Mutating a minibinder against a Paracoccaceae DUF306 protein

The starting design was a 65-residue minibinder with two helices lying across the strands of its target, a DUF306 domain-containing protein from Paracoccaceae. All structures and binding effects described here were computed, and none has been checked by experiment.

Target sequence: MFRLALILAMLAQPAAAQSLASRFTGIWRGDGIETGGTRWAMTLFLRPDGAVVDYPDFPCSAYWTLGSESDGRLFATEHLVAGRTLCADDLRVMIRSDGRQGLLIEWTYPDGSVSAVAQLARQ

Starting binder: DEDLKPLSLEKILIIYKFGLDALNYYKEIKKSGSQSPETQESLKKAVIRHFKGFEENLKIYIKSQ

The predicted pose of the binder on its target:
């Protein structure tokens, strides 16, 4: 019994830990709300190696370069490819689970002040 | 204006890379039919804007040489 239990334990492998970028991979949609109260729609196309974002209410599109993961938070930087005169560029992005099946997103300016927040649902 | 300042060639090529990734996503969801027309249109717009951004920034870069 002891030797069989050791063999079974050595053969059992735990599930590989999954990165947040992998766990959050998918297509997500919801509304952002700026600190000043402006609300806008967004669609996020997230993969482990980066993201593409569409803001259908504005002529703004962006990509995200994904960075570090810490304490259930995935960090990224938003880079605009269009709409740089209407939308902020180079914002820091934080992505986390909303504690259910959604995502919470926070954009911050380089000085650390919050620009916007969003709650997204998986499509 | 300041949106017309040259980006580095490296950043211009990154825009192109993300445009290709977005195009591949668009082809996948079109084939599968797995996403709403609204989601497909959003991704299509993002693809087009990435390639337009690539072209415009490349033109600015070439002129700055």
């Amino acid at each position: 019994m002891f030797r069989l239990a050791l063999i079974l334990a050595m053969l059992a492998q735990p599930a590989a830990a999954q990165s947040l970028a992998s766990r959050f991979t998918g297509i997500w949609r919801g509304d952002g709300i700026e600190t000043g109260g402006t609300r806008w729609a967004m669609t996020l196309f997230l993969r482990p190696d980066g993201a593409v974002v569409d803001y259908p209410d504005f002529p703004c599109s962006a990509y995200w370069t994904l960075g570090s993961e810490s304490d259930g938070r995935l960090f990224a930087t938003e880079h605009l490819v269009a709409g740089r005169t209407l939308c902020a560029d180079d914002l820091r992005v934080m992505i986390r689970s909303d504690g259910r099946q959604g995502l919470l997103i926070e954009w911050t300016y380089p000085d650390g002040s919050v620009s916007a927040v969003a709650q997204l649902a998986r499509q | 204006d300041e949106d017309l300042k040259p980006l580095s060639l490296e950043k211009i090529l990154i825009i192109y890379k993300f445009g290709l990734d977005a195009l591949n996503y668009y082809k996948e969801i079109k084939k599968s039919g797995s996403q709403s027309p609204e989601t497909q249109e959003s991704l299509k717009k993002a693809v087009i804007r990435h390639f337009k951004g690539f072209e415009e920034n490349l033109k600015i870069y070439i002129k700055s040489q």

On the binder's first helix, Ile14, Ile15, Phe18 and Ala22 covered a target patch formed by Gly50, Val52, Tyr63 and Val81, while Glu28 paired with target Arg47. On the second helix, Thr39, Leu43 and His50 met target Ile27, Phe45 and Val81, respectively, and Glu38 and Arg49 formed salt bridges with target Arg29 and Asp54. The binder's N-terminal loop rested against target Arg84.

Each round mutated one binder residue in the template, meaning the best design up to that point.

Round 1. Leu7→Tyr outperformed the starting design in silico by a large margin. In the N-terminal loop, leucine had only grazed target Arg84. Tyrosine lay against that arginine and hydrogen-bonded to target Asp89 and the backbone of Leu80. A ring tipped with a hydroxyl probably suited this polar site by supplying both surface contact and an anchor. The mutant became the template, despite losing the salt bridge between binder Glu28 and target Arg47.

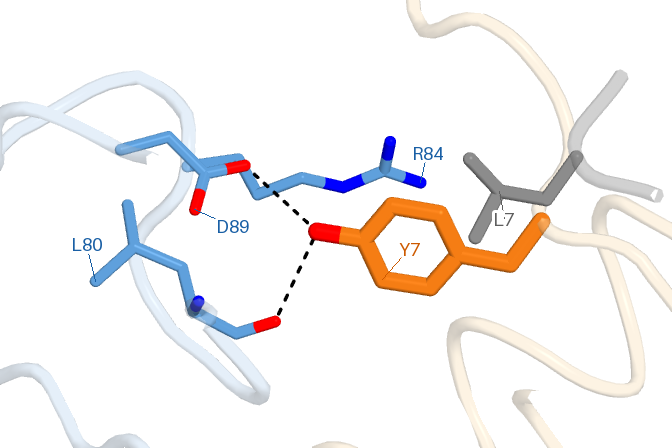
Leu7→Tyr beside target Leu80, Arg84 and Asp89, with the old side chain in gray, the new one in orange and target residues in blue. Only one of the repeated predictions is pictured each time, with dashes for its possible hydrogen bonds; the text counts only contacts that most of the models share.

Round 2. Arg49→Leu, on the second helix, was predicted to bind about as well as the template and was not kept. Leucine gave up the salt bridge to target Asp54, but stayed against Pro59, Cys60 and Ser61 and reached Ala82. The added nonpolar contact may have offset the lost charge pair.

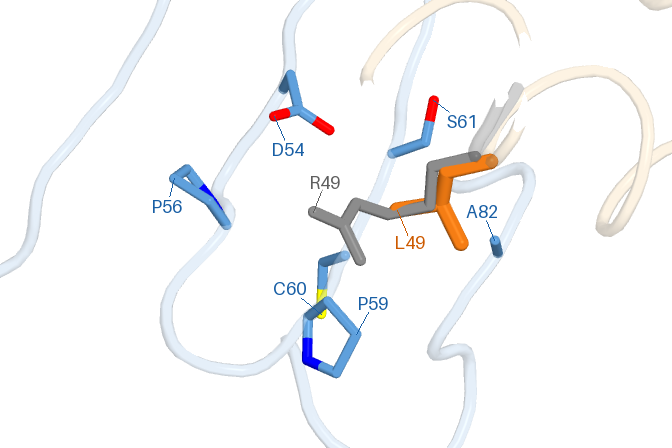
Arg49→Leu with target Asp54, Pro56, Pro59, Cys60, Ser61 and Ala82.

Round 3. Ile15→Thr was predicted to bind far worse. From the first helix, isoleucine had touched both Tyr63 and Val81 of the target, whereas threonine reached only Val81. Binder Lys11 and Ile14 also left Tyr63, and Tyr7 lost its bond to the target backbone. A smaller, more polar side chain apparently could not hold this hydrophobic cluster together.

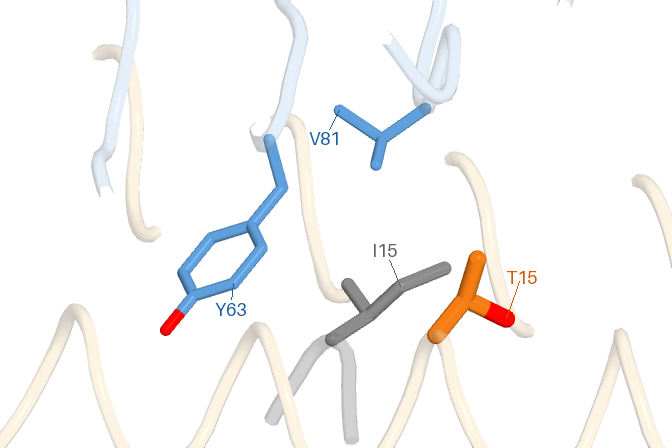
Ile15→Thr with target Tyr63 and Val81.

Round 4. His50→Tyr underperformed in silico. This second-helix histidine had leaned on target Val81. Tyrosine added Val52, Ala62 and Tyr63, along with hydrogen bonds to the backbone of Val53 and Ala62. However, binder Lys11 and Ile15 lost target Tyr63, and Phe18 lost target Val52, so the larger ring may have made its contacts at its neighbors' expense.

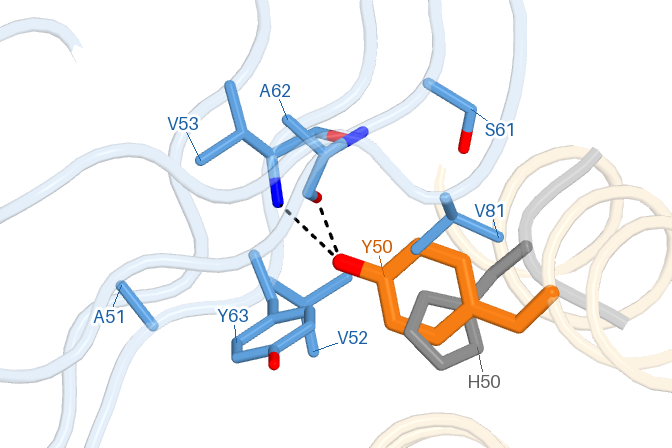
His50→Tyr among target Val52, Val53, Ala62, Tyr63 and Val81.

Round 5. Phe18→Ile, on the first helix, left predicted binding about the same and was not adopted. The ring had spanned target Gly50, Val52 and Tyr63, and isoleucine retained only Tyr63. Meanwhile, binder Asp21 exchanged its proximity to the like-charged target Asp49 for a salt bridge with Arg47, which may have compensated.

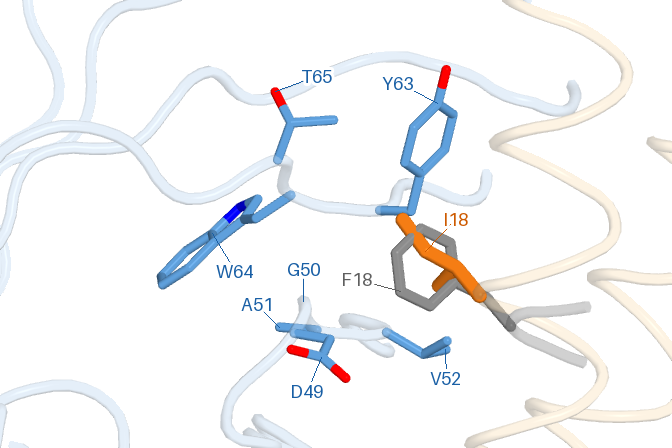
Phe18→Ile near target Gly50, Val52 and Tyr63.

Round 6. Tyr7→Trp fell far short of the template in silico. Tryptophan still rested on target Arg84 but made neither of tyrosine's hydrogen bonds, to Leu80 and Asp89. Binder Lys11, Ile14 and Ile15 all came away from target Tyr63 too. An aromatic ring alone did not seem sufficient, and the bulkier one may have unsettled the first helix.

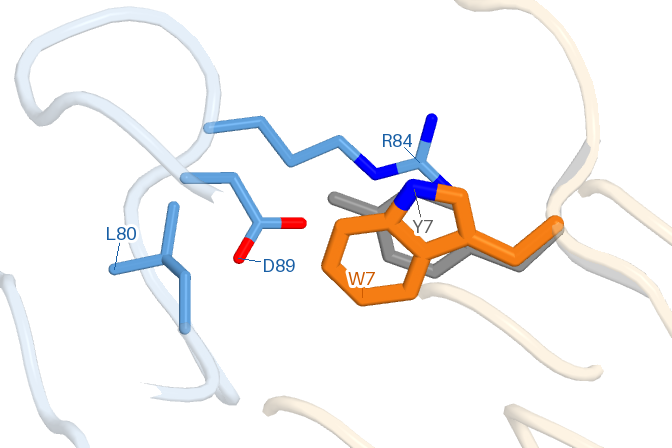
Tyr7→Trp with target Leu80, Arg84 and Asp89, the old binder being overlaid on the new pose.

Round 7. Ile29→Val was predicted to bind worse. Both versions of this first-helix residue only brushed target Ile27, so direct contact did not explain the result. Binder Ala22 and Tyr25 lost their hold on target Phe45, which hinted at an indirect effect on how the helix sat.

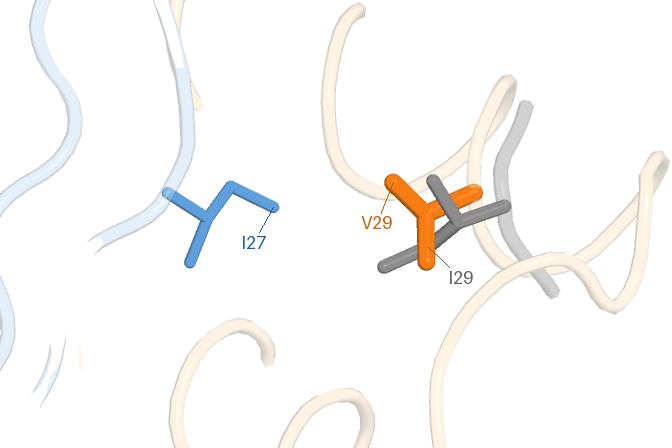
Ile29→Val near target Ile27.

Round 8. With Leu4→Trp, the design underperformed in silico. Leucine in the N-terminal loop had lain along target Arg84, while tryptophan sat against Thr85 instead. Further away, binder Lys11 lost target Tyr63 and Ala22 lost target Phe45. The large ring possibly fitted less well beside the arginine and shifted the binder.

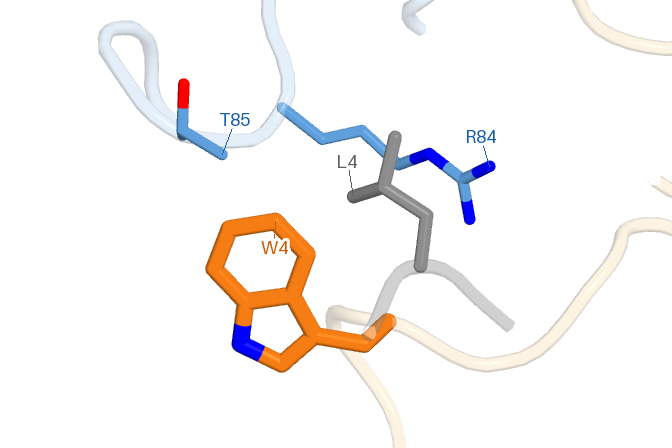
Leu4→Trp beside target Arg84 and Thr85.

Round 9. Gln35→Leu, in the loop between the helices, lowered predicted binding. Glutamine had hydrogen-bonded to the backbone of the target's terminal Gln123. Leucine touched Gln123 and Ile27 but could not supply that bond, and binder Thr39 also lost its hydrogen bond to Gln123. The extra hydrophobic contact seemingly did not make up for the changes around it.

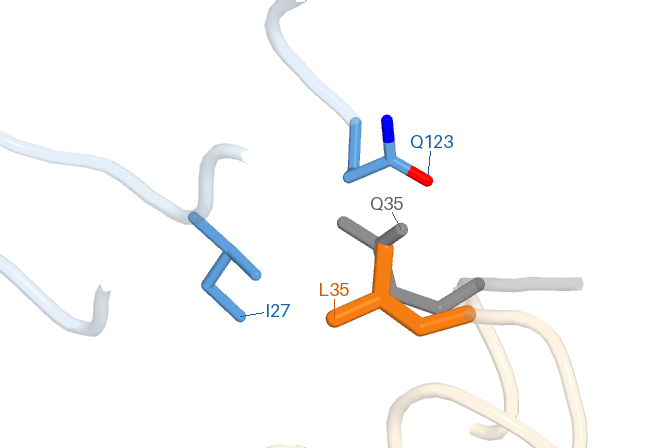
Gln35→Leu with target Ile27 and Gln123.

Round 10. Phe18→Val was also predicted to bind worse. Valine kept target Tyr63 but let go of Gly50 and Val52, just as isoleucine had. This time no salt bridge to target Arg47 appeared, and binder Ala22 lost target Phe45. The smaller side chain probably left a gap with too little compensation elsewhere.

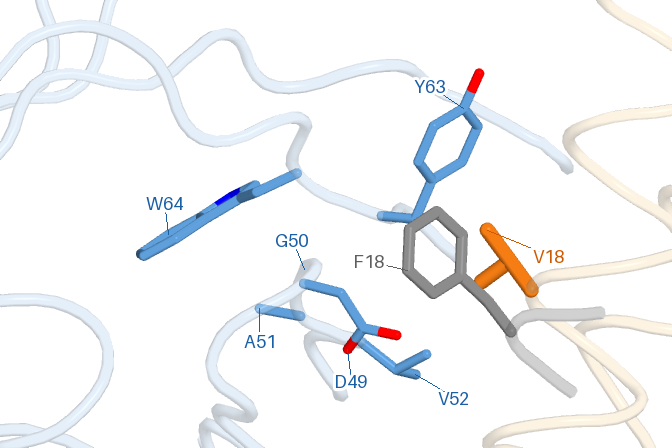
Phe18→Val near target Gly50, Val52 and Tyr63.

Round 11. Lys45→Pro performed on a par with the template in silico and was set aside. Lysine had only skimmed target Asp54, and proline made no consistent contact, so there was little to lose at the interface. Proline tends to disrupt helices, though, making it a risky choice within the second helix.

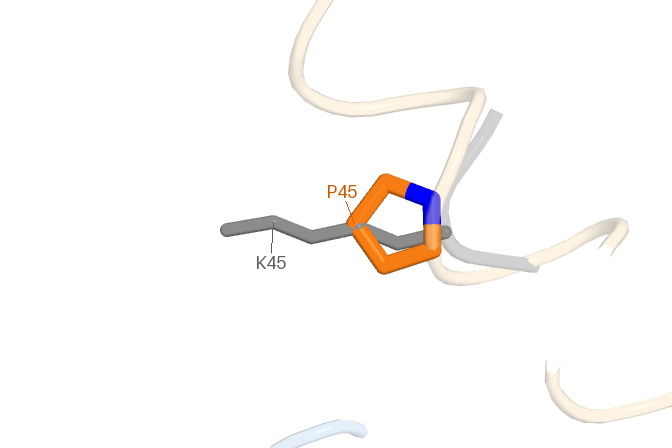
Lys45→Pro, with no target residue near enough to be drawn.

Round 12. Tyr7→Glu underperformed the template in silico. Although its charge might have complemented target Arg84, glutamate hardly reached it and lost the hydrogen bonds to Leu80 and Asp89. Binder Leu4 and Lys5 also detached from Arg84. Like tryptophan, it suggested that the loop depended on tyrosine's particular shape and hydroxyl.

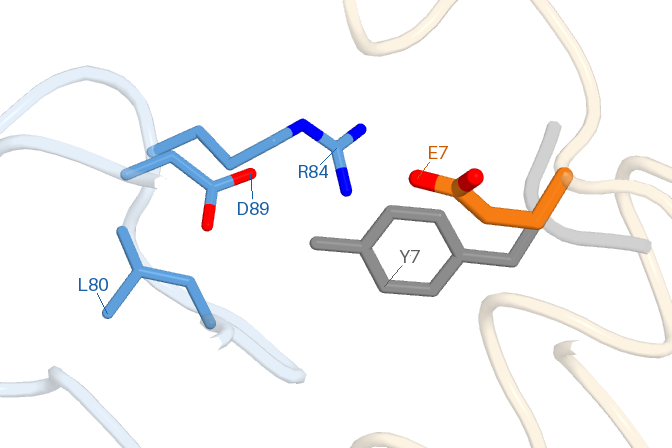
Tyr7→Glu with target Leu80, Arg84 and Asp89.

Round 13. For His50→Asn, predicted binding was much worse. Asparagine touched target Val81 just as histidine had, so its own contacts did not account for the drop. Elsewhere, binder Lys11 lost target Tyr63 and Ala22 lost target Phase45's ring. With tyrosine also underperforming, histidine's intermediate size may have been the best fit of the three.

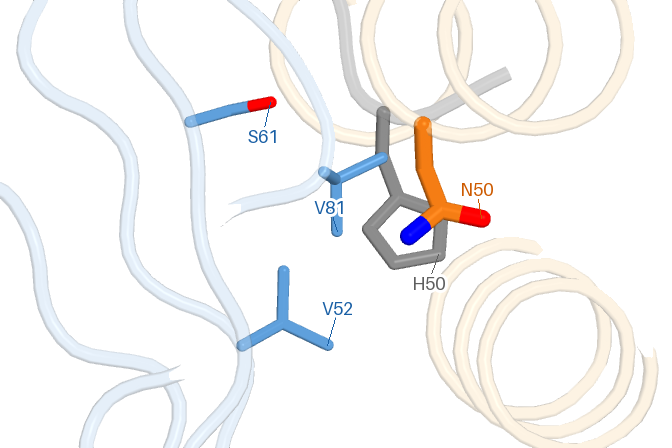
His50→Asn with target Val52, Ser61 and Val81.

Round 14. Ser42→Gly made no appreciable difference in silico, and the template stayed. The second-helix serine had hydrogen-bonded to target Arg29, whereas glycine had only a faint contact with Thr43. That bond probably contributed little, as is common when water can replace a polar partner.

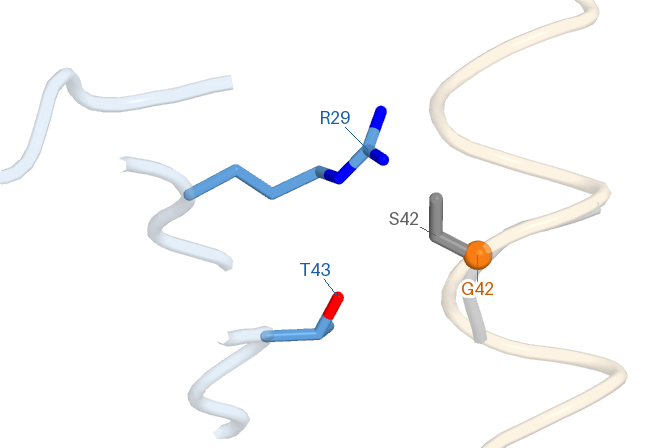
Ser42→Gly beside target Arg29 and Thr43.

Round 15. Asp21→Phe roughly matched the template in silico and was not carried forward. It removed a first-helix negative charge close to target Asp49 and spread a ring over Arg47, Asp49, Gly50, Ala51 and Val52. Yet binder Lys11 and Ile15 lost target Tyr63, and Ala22 lost target Phe45, so gains and losses may have canceled.

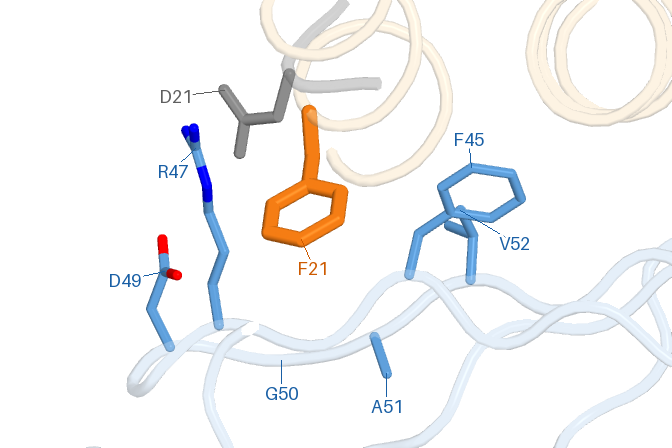
Asp21→Phe with target Arg47, Asp49, Gly50, Ala51 and Val52.

Round 16. Phe18→Arg was predicted to bind worse than the template. Arginine stayed against target Tyr63 and hydrogen-bonded to the backbone of Asp49, but no longer covered Gly50 or Val52. A flexible, charged side chain was probably a poor substitute for a flat ring on this largely nonpolar surface.

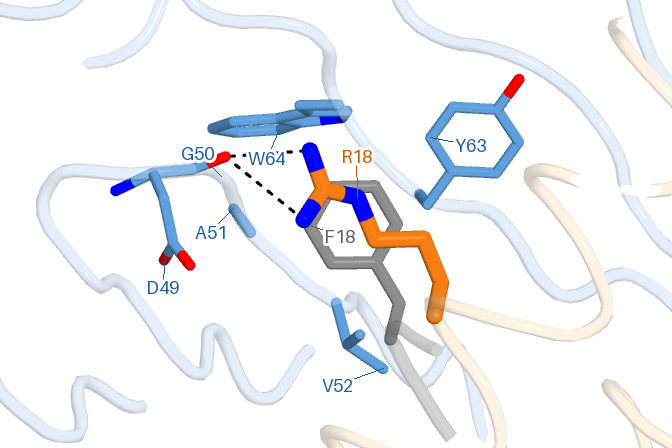
Phe18→Arg near target Asp49, Gly50, Val52 and Tyr63.

Round 17. Thr39→Ala outperformed the template in silico and replaced it. Early in the second helix, threonine had touched target Ile27 and hydrogen-bonded to Gln123. Alanine merely rested against Gln123, and binder Gln35 lost its bond there too. However, binder Phe18 gained target Ala51, Ser42 gained target Thr43, and Leu4 gained target Thr85. The small, helix-favoring alanine may have let the binder settle more closely.

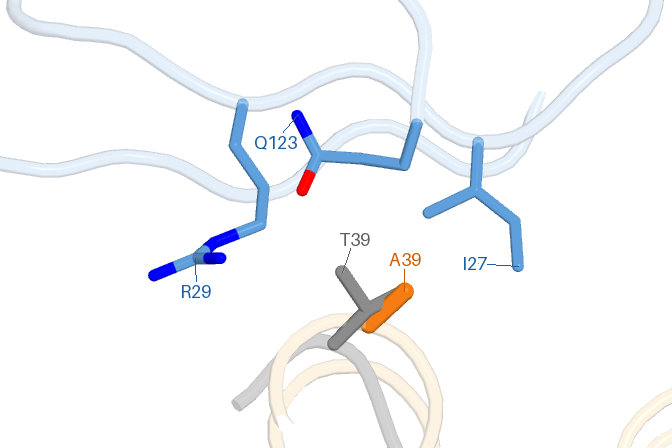
Thr39→Ala with target Ile27, Arg29 and Gln123.

Round 18. Phe18→Ile, now on the template carrying Ala39, was predicted to bind far worse. Isoleucine again held only target Tyr63, surrendering Gly50, Ala51 and Val52. Binder Asp21 again paired with target Arg47, but Ala22, Ala39 and Ser42 lost contact with target Val52, Gln123 and Thr43, respectively. A mutation that had been neutral was now costly, perhaps because the new fit relied more on the ring.

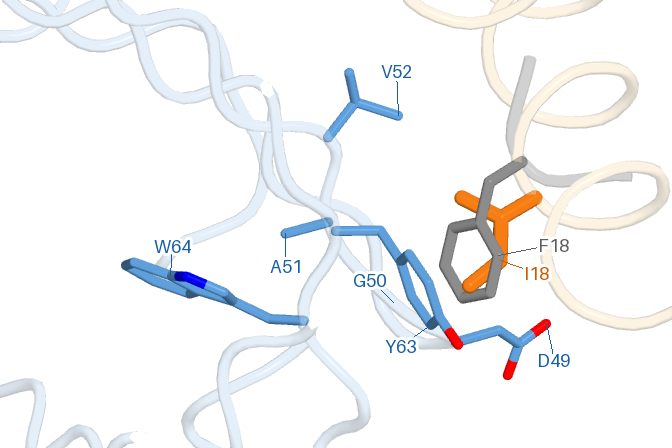
Phe18→Ile near target Gly50, Ala51, Val52 and Tyr63.

The best design came from round 17 and carried Leu7→Tyr and Thr39→Ala. It was predicted to bind far better than the starting design, with a confidently modeled interface.

Final binder: DEDLKPYSLEKILIIYKFGLDALNYYKEIKKSGSQSPEAQESLKKAVIRHFKGFEENLKIYIKSQ

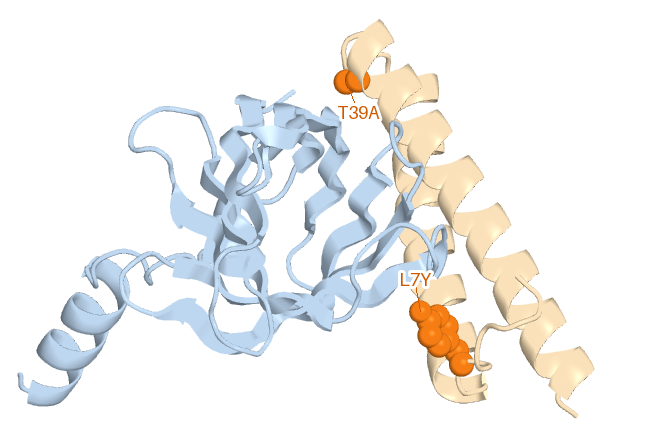
The whole final complex, with the target in pale blue, the binder in pale orange and the side chains that differ from the start as orange spheres.

For this target, the predictions favored a hydrophobic center with a polar anchor beside it. The anchor was binder Tyr7, whose ring lay on target Arg84 and whose hydrogen bonds reached Asp89 and the Leu80 backbone, with binder Leu4 alongside. The center called for a nonpolar Ile15 against target Tyr63 and Val81, a flat Phe18 across the target's Gly50, Ala51, Val52 and Tyr63, and a medium-sized ring, His50, next to target Val81. Near target Gln123, small alanine was preferred to threonine at binder position 39. Binder positions 21, 42, 45 and 49 tolerated the mutations tried without gaining from them.

The predictions argued against replacing binder Tyr7, making Ile15 smaller and polar, removing the Phe18 ring, or swapping His50 for tyrosine or asparagine. They also disfavored tryptophan at binder position 4, valine at 29 and leucine at 35. Extra contacts at one residue were no guarantee of better predicted binding, especially when its neighbors lost their hold on target Tyr63 and Phe45.